Side-chain substitutions in an antibody Fv against a helix-turn-helix domain protein

The target is a helix-turn-helix domain protein, or one domain of it: MFAMRYKMIGLKIAYYRKMRGYTQGQLAGKIGISTTYLGQIERGNNGKSYSLETLLSIAVGLDIDVNLLLSSSENI

The starting binder is an antibody Fv: VH: QITLKESGPTLVKPTQTLTLTCTVSGFSLTSYSINWIRQPPGKALEWLGVIVDDDIKLYNAAFMSRLTITKDNSKNQVVLTMNNMDPVDTATYYCARVPQGSMPFGFDYWGQGTLVTVSS VL: DIQMTQSPSSLSASVGDRVTITCKASQDIRKWLAWYQQKPGKAPKLLIYDASKRYTGVPDRFSGSGYGTDFTFTISSLQPEDIATYFCQQLYEIPPTFGQGTKLEIK

Structure prediction before any mutation:
């Protein structure tokens, strides 16, 4: 149902993570999830949902407001 | 030894397509994202977009309908294409790098810039 | 888009003076602010990142401070080679945006 939204969220996570200077392993370790799982999330999690708590934890780990990940106004 | 250099035409007619090439040396395009920024005469710098890898490209919404950024890692080149040029697009165009996974979060090296004039 | 407003737009100072430039963001950008120096006809150079950290090789007379919306850039003792335009940039959100610049001249 929201596969394109998850893909866009994932691309924004990857952008902000790289620009904050984190590898997937570093961010995943910082927020307490596996590197593999973060990688899946960044690629859109195969269209599968994940918890709001996971998304909020990612935003905290990146030191950004979660709405920057959810916004549809930016192009990818 | 780290260099970025913009190359391409310096004069374009309205409606034409601008193509600029950023050629890099002294670092790997796999370790740094390449951003395009422009500065119209007497105005602030404007960010155009970034390529982080082949699958991660982000564009300023103000320009997104006219912009494409691509890269060729084997040639150490990043290419900006901007369609439908207009005299208001007259500016100095820069490419700049940002480290991926390292700690200055800023544009630490810039090209010298190339002035592109759009006029009849 | 986050608007970055610098003040002053220009200033003139003597060698040895303390120079202060401010930058205000239209919304909270945390620490994600950089300062650049641009000399006429040359590319910008990164001086300060993360609001207060000096980039490699930048003299310690250059400093930055601030968090949130109000940021300050300081040259503790102005040198002749510091003639340039200085500008801030937020890197908090897409698109990154720049201040309009402050032109610094020596009396």
């Amino acid at each position: 149902m929201f596969a394109m939204r998850y893909k866009m969220i994932g691309l924004k996570i990857a952008y902000y993570r790289k620009m904050r200077g984190y590898t997937q392993g570093q961010l995943a370790g910082k927020i307490g999830i596996s590197t593999t799982y973060l990688g899946q999330i960044e690629r859109g999690n195969n269209g599968k949902s994940y918890s709001l708590e996971t998304l909020l934890s990612i935003a905290v780990g990146l030191d950004i407001d979660v709405n920057l990940l959810l916004s549809s106004s930016e192009n990818i | 030894q780290i260099t970025l250099k913009e190359s391409g035409p310096t004069l374009v007619k309205p409606t034409q397509t601008l193509t600029l090439t950023c050629t890099v040396s002294g670092f790997s395009l796999t370790s740094y994202s390449i951003n395009w920024i422009r500065q119209p005469p007497g105005k602030a710098l404007e960010w155009l977009g970034v390529i982080v890898d082949d699958d991660i490209k982000l564009y300023n919404a103000a320009f997104m309908s006219r912009l494409t950024i691509t890269k060729d890692n084997s040639k150490n080149q990043v290419v900006l294409t901007m369609n439908n040029m207009d005299p208001v697009d007259t500016a100095t165009y820069y490419c700049a790098r940002v480290p991926q996974g390292s700690m200055p979060f800023g544009f630490d090296y810039w090209g010298q810039g190339t002035l592109v004039t759009v006029s009849s | 888009d986050i608007q970055m407003t610098q003040s002053p737009s220009s200033l003139s100072a003597s060698v040895g003076d303390r120079v202060t430039i401010t930058c205000k963001a239209s919304q909270d950008i945390r620490k994600w602010l950089a300062w650049y120096q641009q000399k006429p006809g040359k590319a910008p150079k990164l001086l300060i990142y993360d609001a207060s950290k000096r980039y490699t090789g930048v003299p310690d007379r250059f400093s930055g401070s601030g968090y949130g919306t109000d940021f300050t850039f300081t040259i503790s003792s102005l040198q002749p080679e510091d003639i340039a335009t200085y500008f801030c940039q937020q890197l908090y959100e897409i698109p990154p945006t720049f201040g309009q610049g402050t032109k610094l001249e020596i009396k």

Binder residues are marked HC (heavy chain) or LC (light chain), and unmarked residues belong to the target. Numbering runs sequentially along each chain and follows no antibody scheme. All structures and binding effects here are computed, not measured.

The site includes a helix bearing Y15, Y16, K18, M19 and R20, met by CDR-H2, CDR-H3 and CDR-L3. The light chain also covers the loop from D63 to D65 and the helical residue L68. Each candidate is compared with the parent sequence, the best design so far.

The first candidate is HC V52I, in CDR-H2, where valine rests against K18. With this substitution, predicted affinity climbs. Isoleucine reaches Y15 as well, and HC Q100 gains contact with K18. The extra carbon may improve packing in this setting. This becomes the parent sequence.

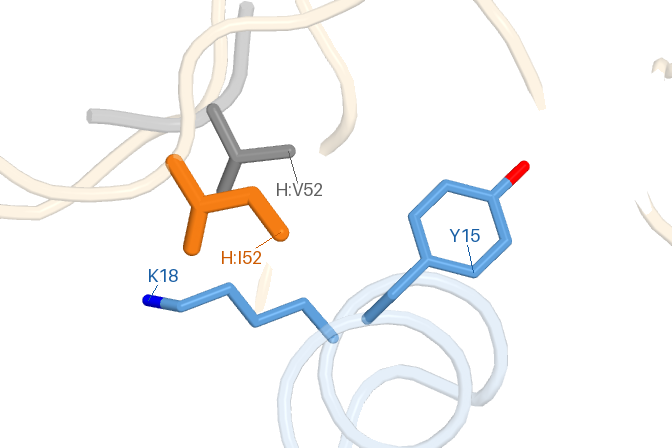
HC V52I beside Y15 and K18, with the old side chain gray, the new one orange and target residues blue. Only one of the repeated predictions is pictured each time, with dashes for its possible hydrogen bonds; some don't hold up in repeat predictions, and the text doesn't count them.

LC I94A shortens a CDR-L3 residue that touches Y15 and Y16 and hydrogen-bonds to Y16 through its backbone. Modelling suggests essentially unchanged binding. Alanine keeps only Y15, and HC Q100 leaves K18, so the larger side chain apparently adds little. The parent sequence stays.

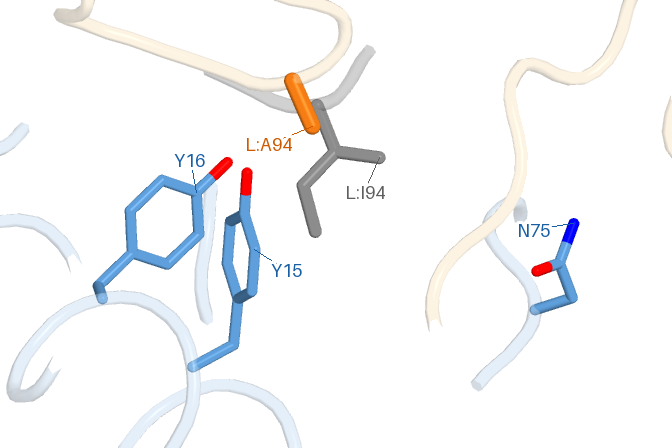
LC I94A with Y15, Y16 and N75.

LC Y92I replaces a CDR-L3 tyrosine that lies against I64 and L68, hydrogen-bonds to the D65 backbone, and uses its own backbone to bond with R20. Relative to the parent sequence, it is predicted to disfavor complex formation. Isoleucine retains only L68 and gains a backbone bond to Y16, while LC I94 loses its own. It probably lacks the reach to span this patch, and tyrosine is kept.

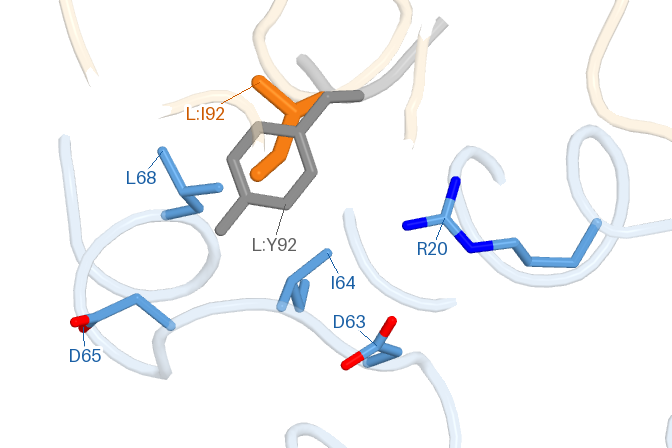
LC Y92I with R20, D63, I64, D65 and L68.

HC V98L + HC F105Y alters two CDR-H3 residues that touch M19, the phenylalanine also meeting R20. Here predicted affinity slips. Those contacts persist, tyrosine adds G21 and a hydrogen bond to the R20 backbone, and HC I56 replaces HC Q100 against K18. However, LC R30 loses its bond to the D63 backbone. The added bulk may shift the fit, though neither substitution can be blamed alone. Both are dropped.

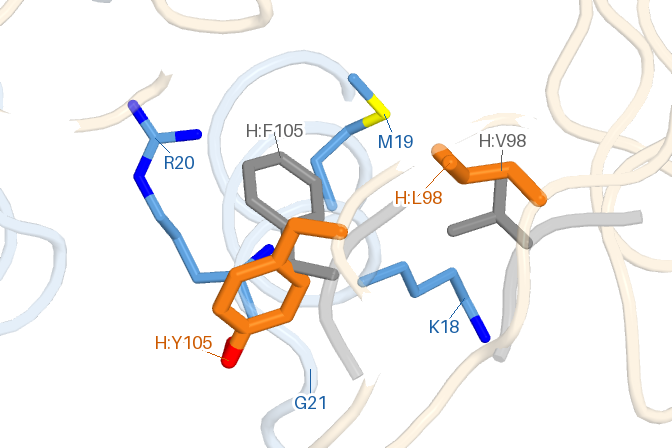
HC V98L + HC F105Y with K18, M19, R20 and G21.

HC F105D exchanges the ring lying against M19 and R20 for a short acid. The calculation suggests about the same binding. Aspartate only grazes those residues, which implies that the ring's packing brings little net benefit. The parent sequence stands.

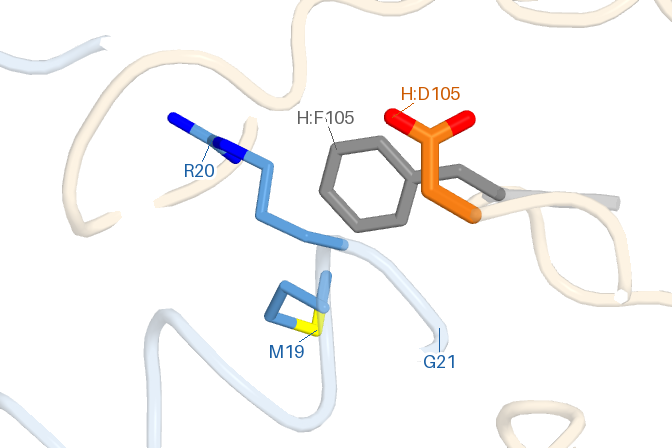
HC F105D with M19, R20 and G21.

HC F105S replaces the same ring with a small, neutral side chain. This is predicted to favor complex formation. Serine hydrogen-bonds to the M19 backbone, plausibly supplying a polar contact without tyrosine's bulk or aspartate's charge. It is carried forward.

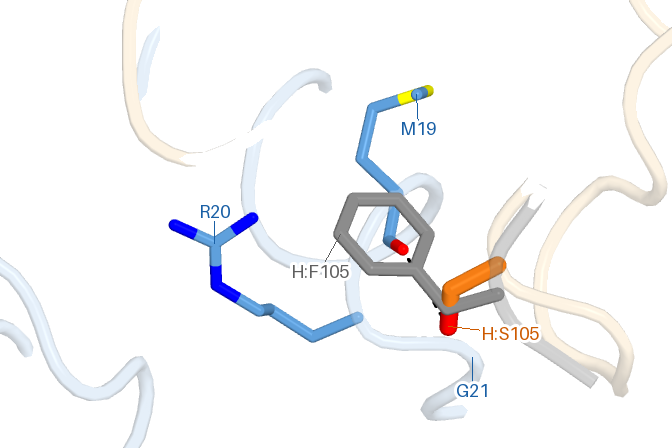
HC F105S with M19, R20 and G21.

LC Y92D puts an acid in place of the tyrosine contacting R20, I64, D65 and L68. Predicted affinity falls steeply. Aspartate makes only a backbone bond to Y16, and LC W32 loses a hydrogen bond to D63, although HC Q100 reaches T23. A short, negative side chain probably suits neither the hydrophobic patch nor the neighboring D63 and D65. Tyrosine stays.

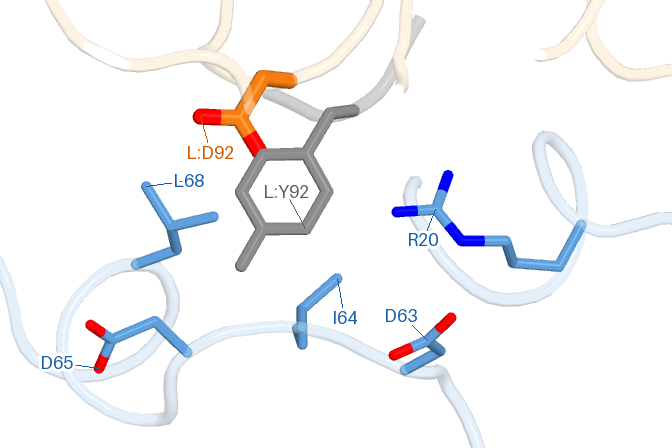
LC Y92D with R20, D63, I64, D65 and L68.

LC Y92F removes just the hydroxyl with which that tyrosine bonds to the D65 backbone. Modelling suggests poorer binding. Phenylalanine preserves the contacts with R20, I64 and L68, so the missing hydrogen bond is the likely cause. The parent sequence is retained.

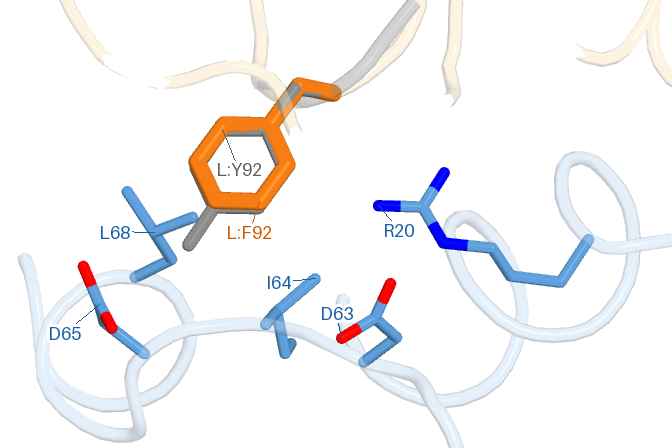
LC Y92F with R20, D63, I64, D65 and L68.

HC L58S changes a CDR-H2 leucine that sits against Y15 and N75. In the model, this disfavors complex formation. Serine keeps only Y15. Farther away, LC L91 leaves M19 and LC I94 loses its bond to Y16, while LC W32 gains one to the D63 backbone. Leucine may help seat the binder on the helix, and it is kept.

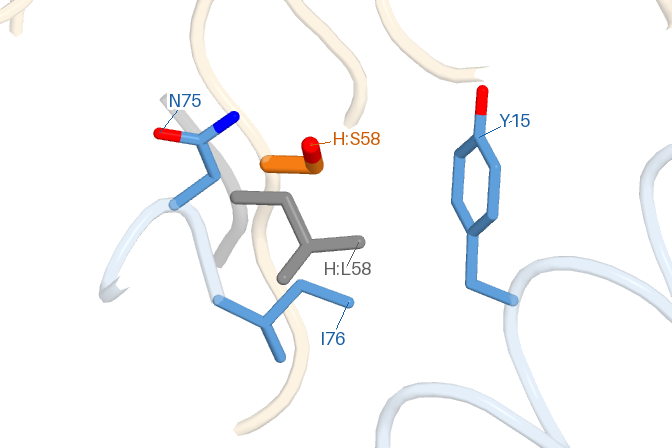
HC L58S with Y15, N75 and I76.

HC I56G removes a CDR-H2 side chain that leans on L11. Predicted affinity rises. Glycine scarcely reaches L11, but HC I52 now contacts it. Less bulk or greater backbone freedom may let the loop settle against the helix. Glycine joins the parent sequence.

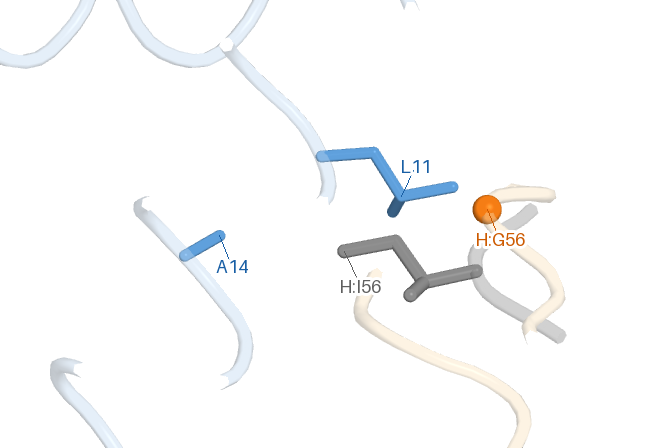
HC I56G with L11 and A14.

HC P104V + LC E93F replaces a CDR-H3 proline without lasting target contact and a CDR-L3 glutamate touching L68. The calculation suggests better binding. Phenylalanine lies against L68, while valine merely brushes M19, R20 and G21. New hydrogen bonds join HC Q100 to the K18 backbone, the HC G101 backbone to Q26, and the backbones of HC M103 and G21. Meanwhile, HC V98 leaves K18, and the backbone bonds from LC Y92 to R20 and LC I94 to Y16 disappear. Removing proline may free the loop, and phenylalanine may suit L68 better, but their contributions cannot be separated. Both are carried forward.

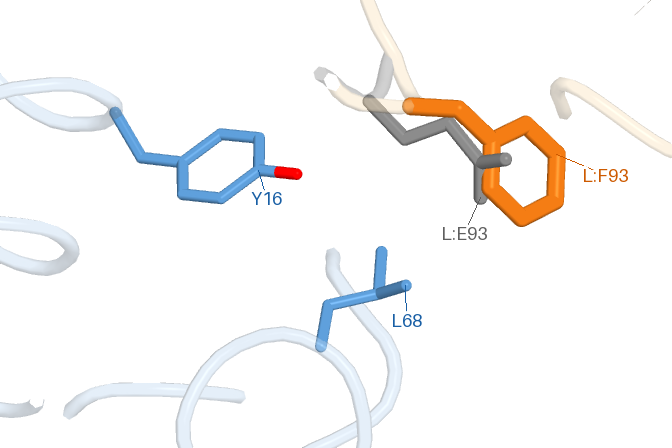
LC E93F with Y16 and L68.

HC D53S + LC L91M changes a CDR-H2 aspartate salt-bridged to K18 but close to E42, and a CDR-L3 leucine that touches M19 and bonds to R20 through its backbone. Complex formation is predicted to be largely unaffected. Serine makes no stable contact, and methionine keeps only the R20 bond. HC S33 and the HC I52 backbone now bond to K18, while HC S105 loses its M19 bond. The new bonds and reduced repulsion from E42 may offset the losses. Neither substitution is adopted.

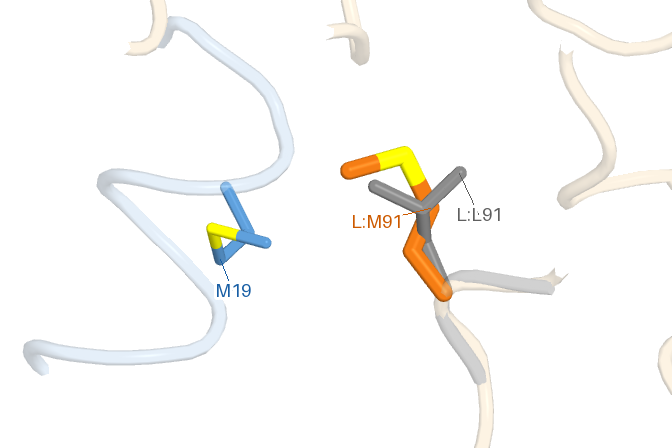
LC L91M with M19.

HC I52V restores valine where isoleucine now touches L11, Y15 and K18. Predicted affinity is preserved. Valine reaches all of these plus A14, and its backbone bonds to K18. Isoleucine's earlier advantage therefore seems to depend on its surroundings, which have since changed. The parent sequence keeps isoleucine.

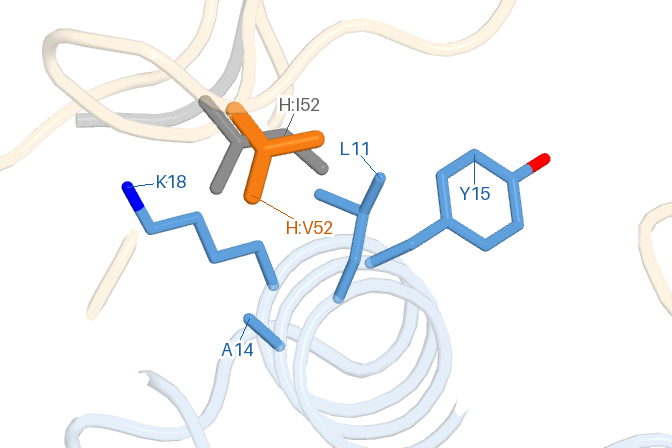
HC I52V with L11, A14, Y15 and K18.

HC Y59Q + LC R30H replaces a CDR-H2 tyrosine that grazes N75 and a CDR-L1 arginine that touches I64 and forms a salt bridge with D63. Modelling suggests little change in binding. Glutamine remains peripheral, and histidine touches and hydrogen-bonds to D63, perhaps standing in for the ion pair. The HC D53 bridge to K18 and the HC M64 contact with N75 also vanish, and the contacts do not explain why this is tolerated. The parent sequence stays.

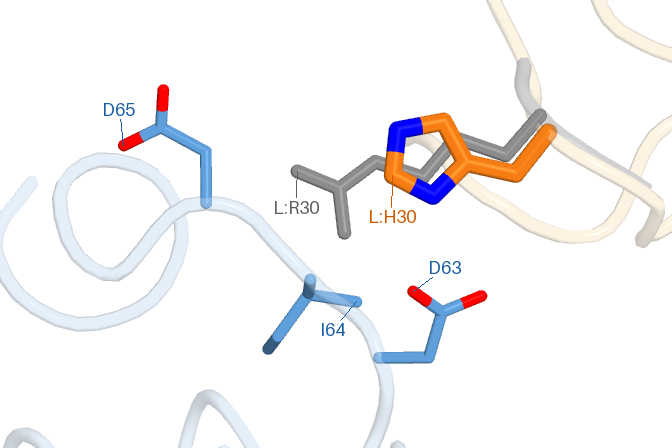
LC R30H with D63, I64 and D65.

HC V98F enlarges the CDR-H3 valine resting on M19. It is predicted to leave complex formation about the same. Phenylalanine adds Y15 and K18, and neighboring loop residues gain contacts with G21 and T23. However, HC Q100 loses its hold on K18 and HC S105 its bond to M19, so gains and losses may cancel. Valine is retained.

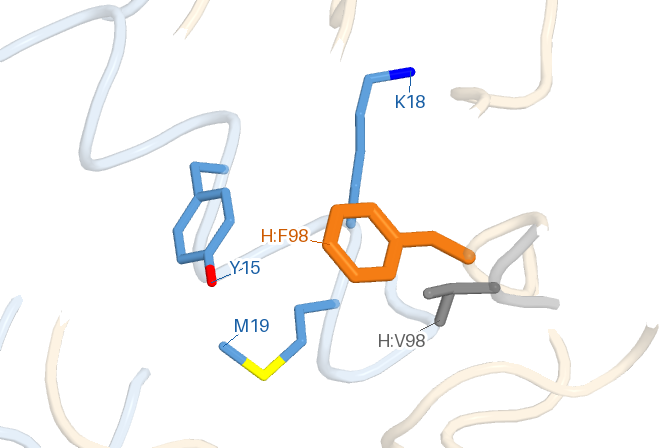
HC V98F with Y15, K18 and M19.

The best design overall carries HC V52I + HC I56G + HC P104V + HC F105S + LC E93F and is predicted to bind far better than the start.

Its sequence is: VH: QITLKESGPTLVKPTQTLTLTCTVSGFSLTSYSINWIRQPPGKALEWLGVIIDDDGKLYNAAFMSRLTITKDNSKNQVVLTMNNMDPVDTATYYCARVPQGSMVSGFDYWGQGTLVTVSS VL: DIQMTQSPSSLSASVGDRVTITCKASQDIRKWLAWYQQKPGKAPKLLIYDASKRYTGVPDRFSGSGYGTDFTFTISSLQPEDIATYFCQQLYFIPPTFGQGTKLEIK

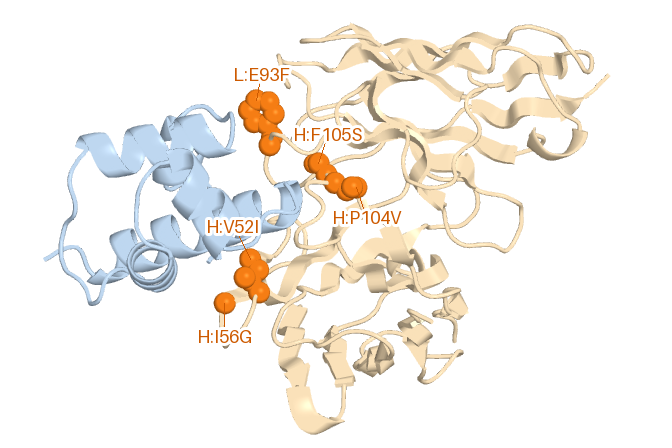
The final complex, with the target pale blue, the binder pale orange and side chains that differ from the start as orange spheres.

Against this target, the predictions most clearly favor tyrosine at LC 92, with its ring on I64 and L68 and its hydroxyl at the D65 backbone. Beside it, LC W32 contacts R20 and D63, though it is never varied. Along the helix from L11 to K18, they favor leucine at HC 58, a branched hydrophobic residue at HC 52 and glycine at HC 56. Near M19 they favor a small, neutral hydrogen-bonding residue at HC 105. They also favor valine at HC 104 together with phenylalanine at LC 93, a pair accompanied by CDR-H3 backbone bonds to G21 and Q26.

The predictions argue against replacing LC Y92, above all with aspartate, against serine at HC 58, and against combining HC V98L with HC F105Y. The salt bridges to K18 and D63 appear replaceable in the combinations tried, and added contacts alone do not ensure better predicted binding.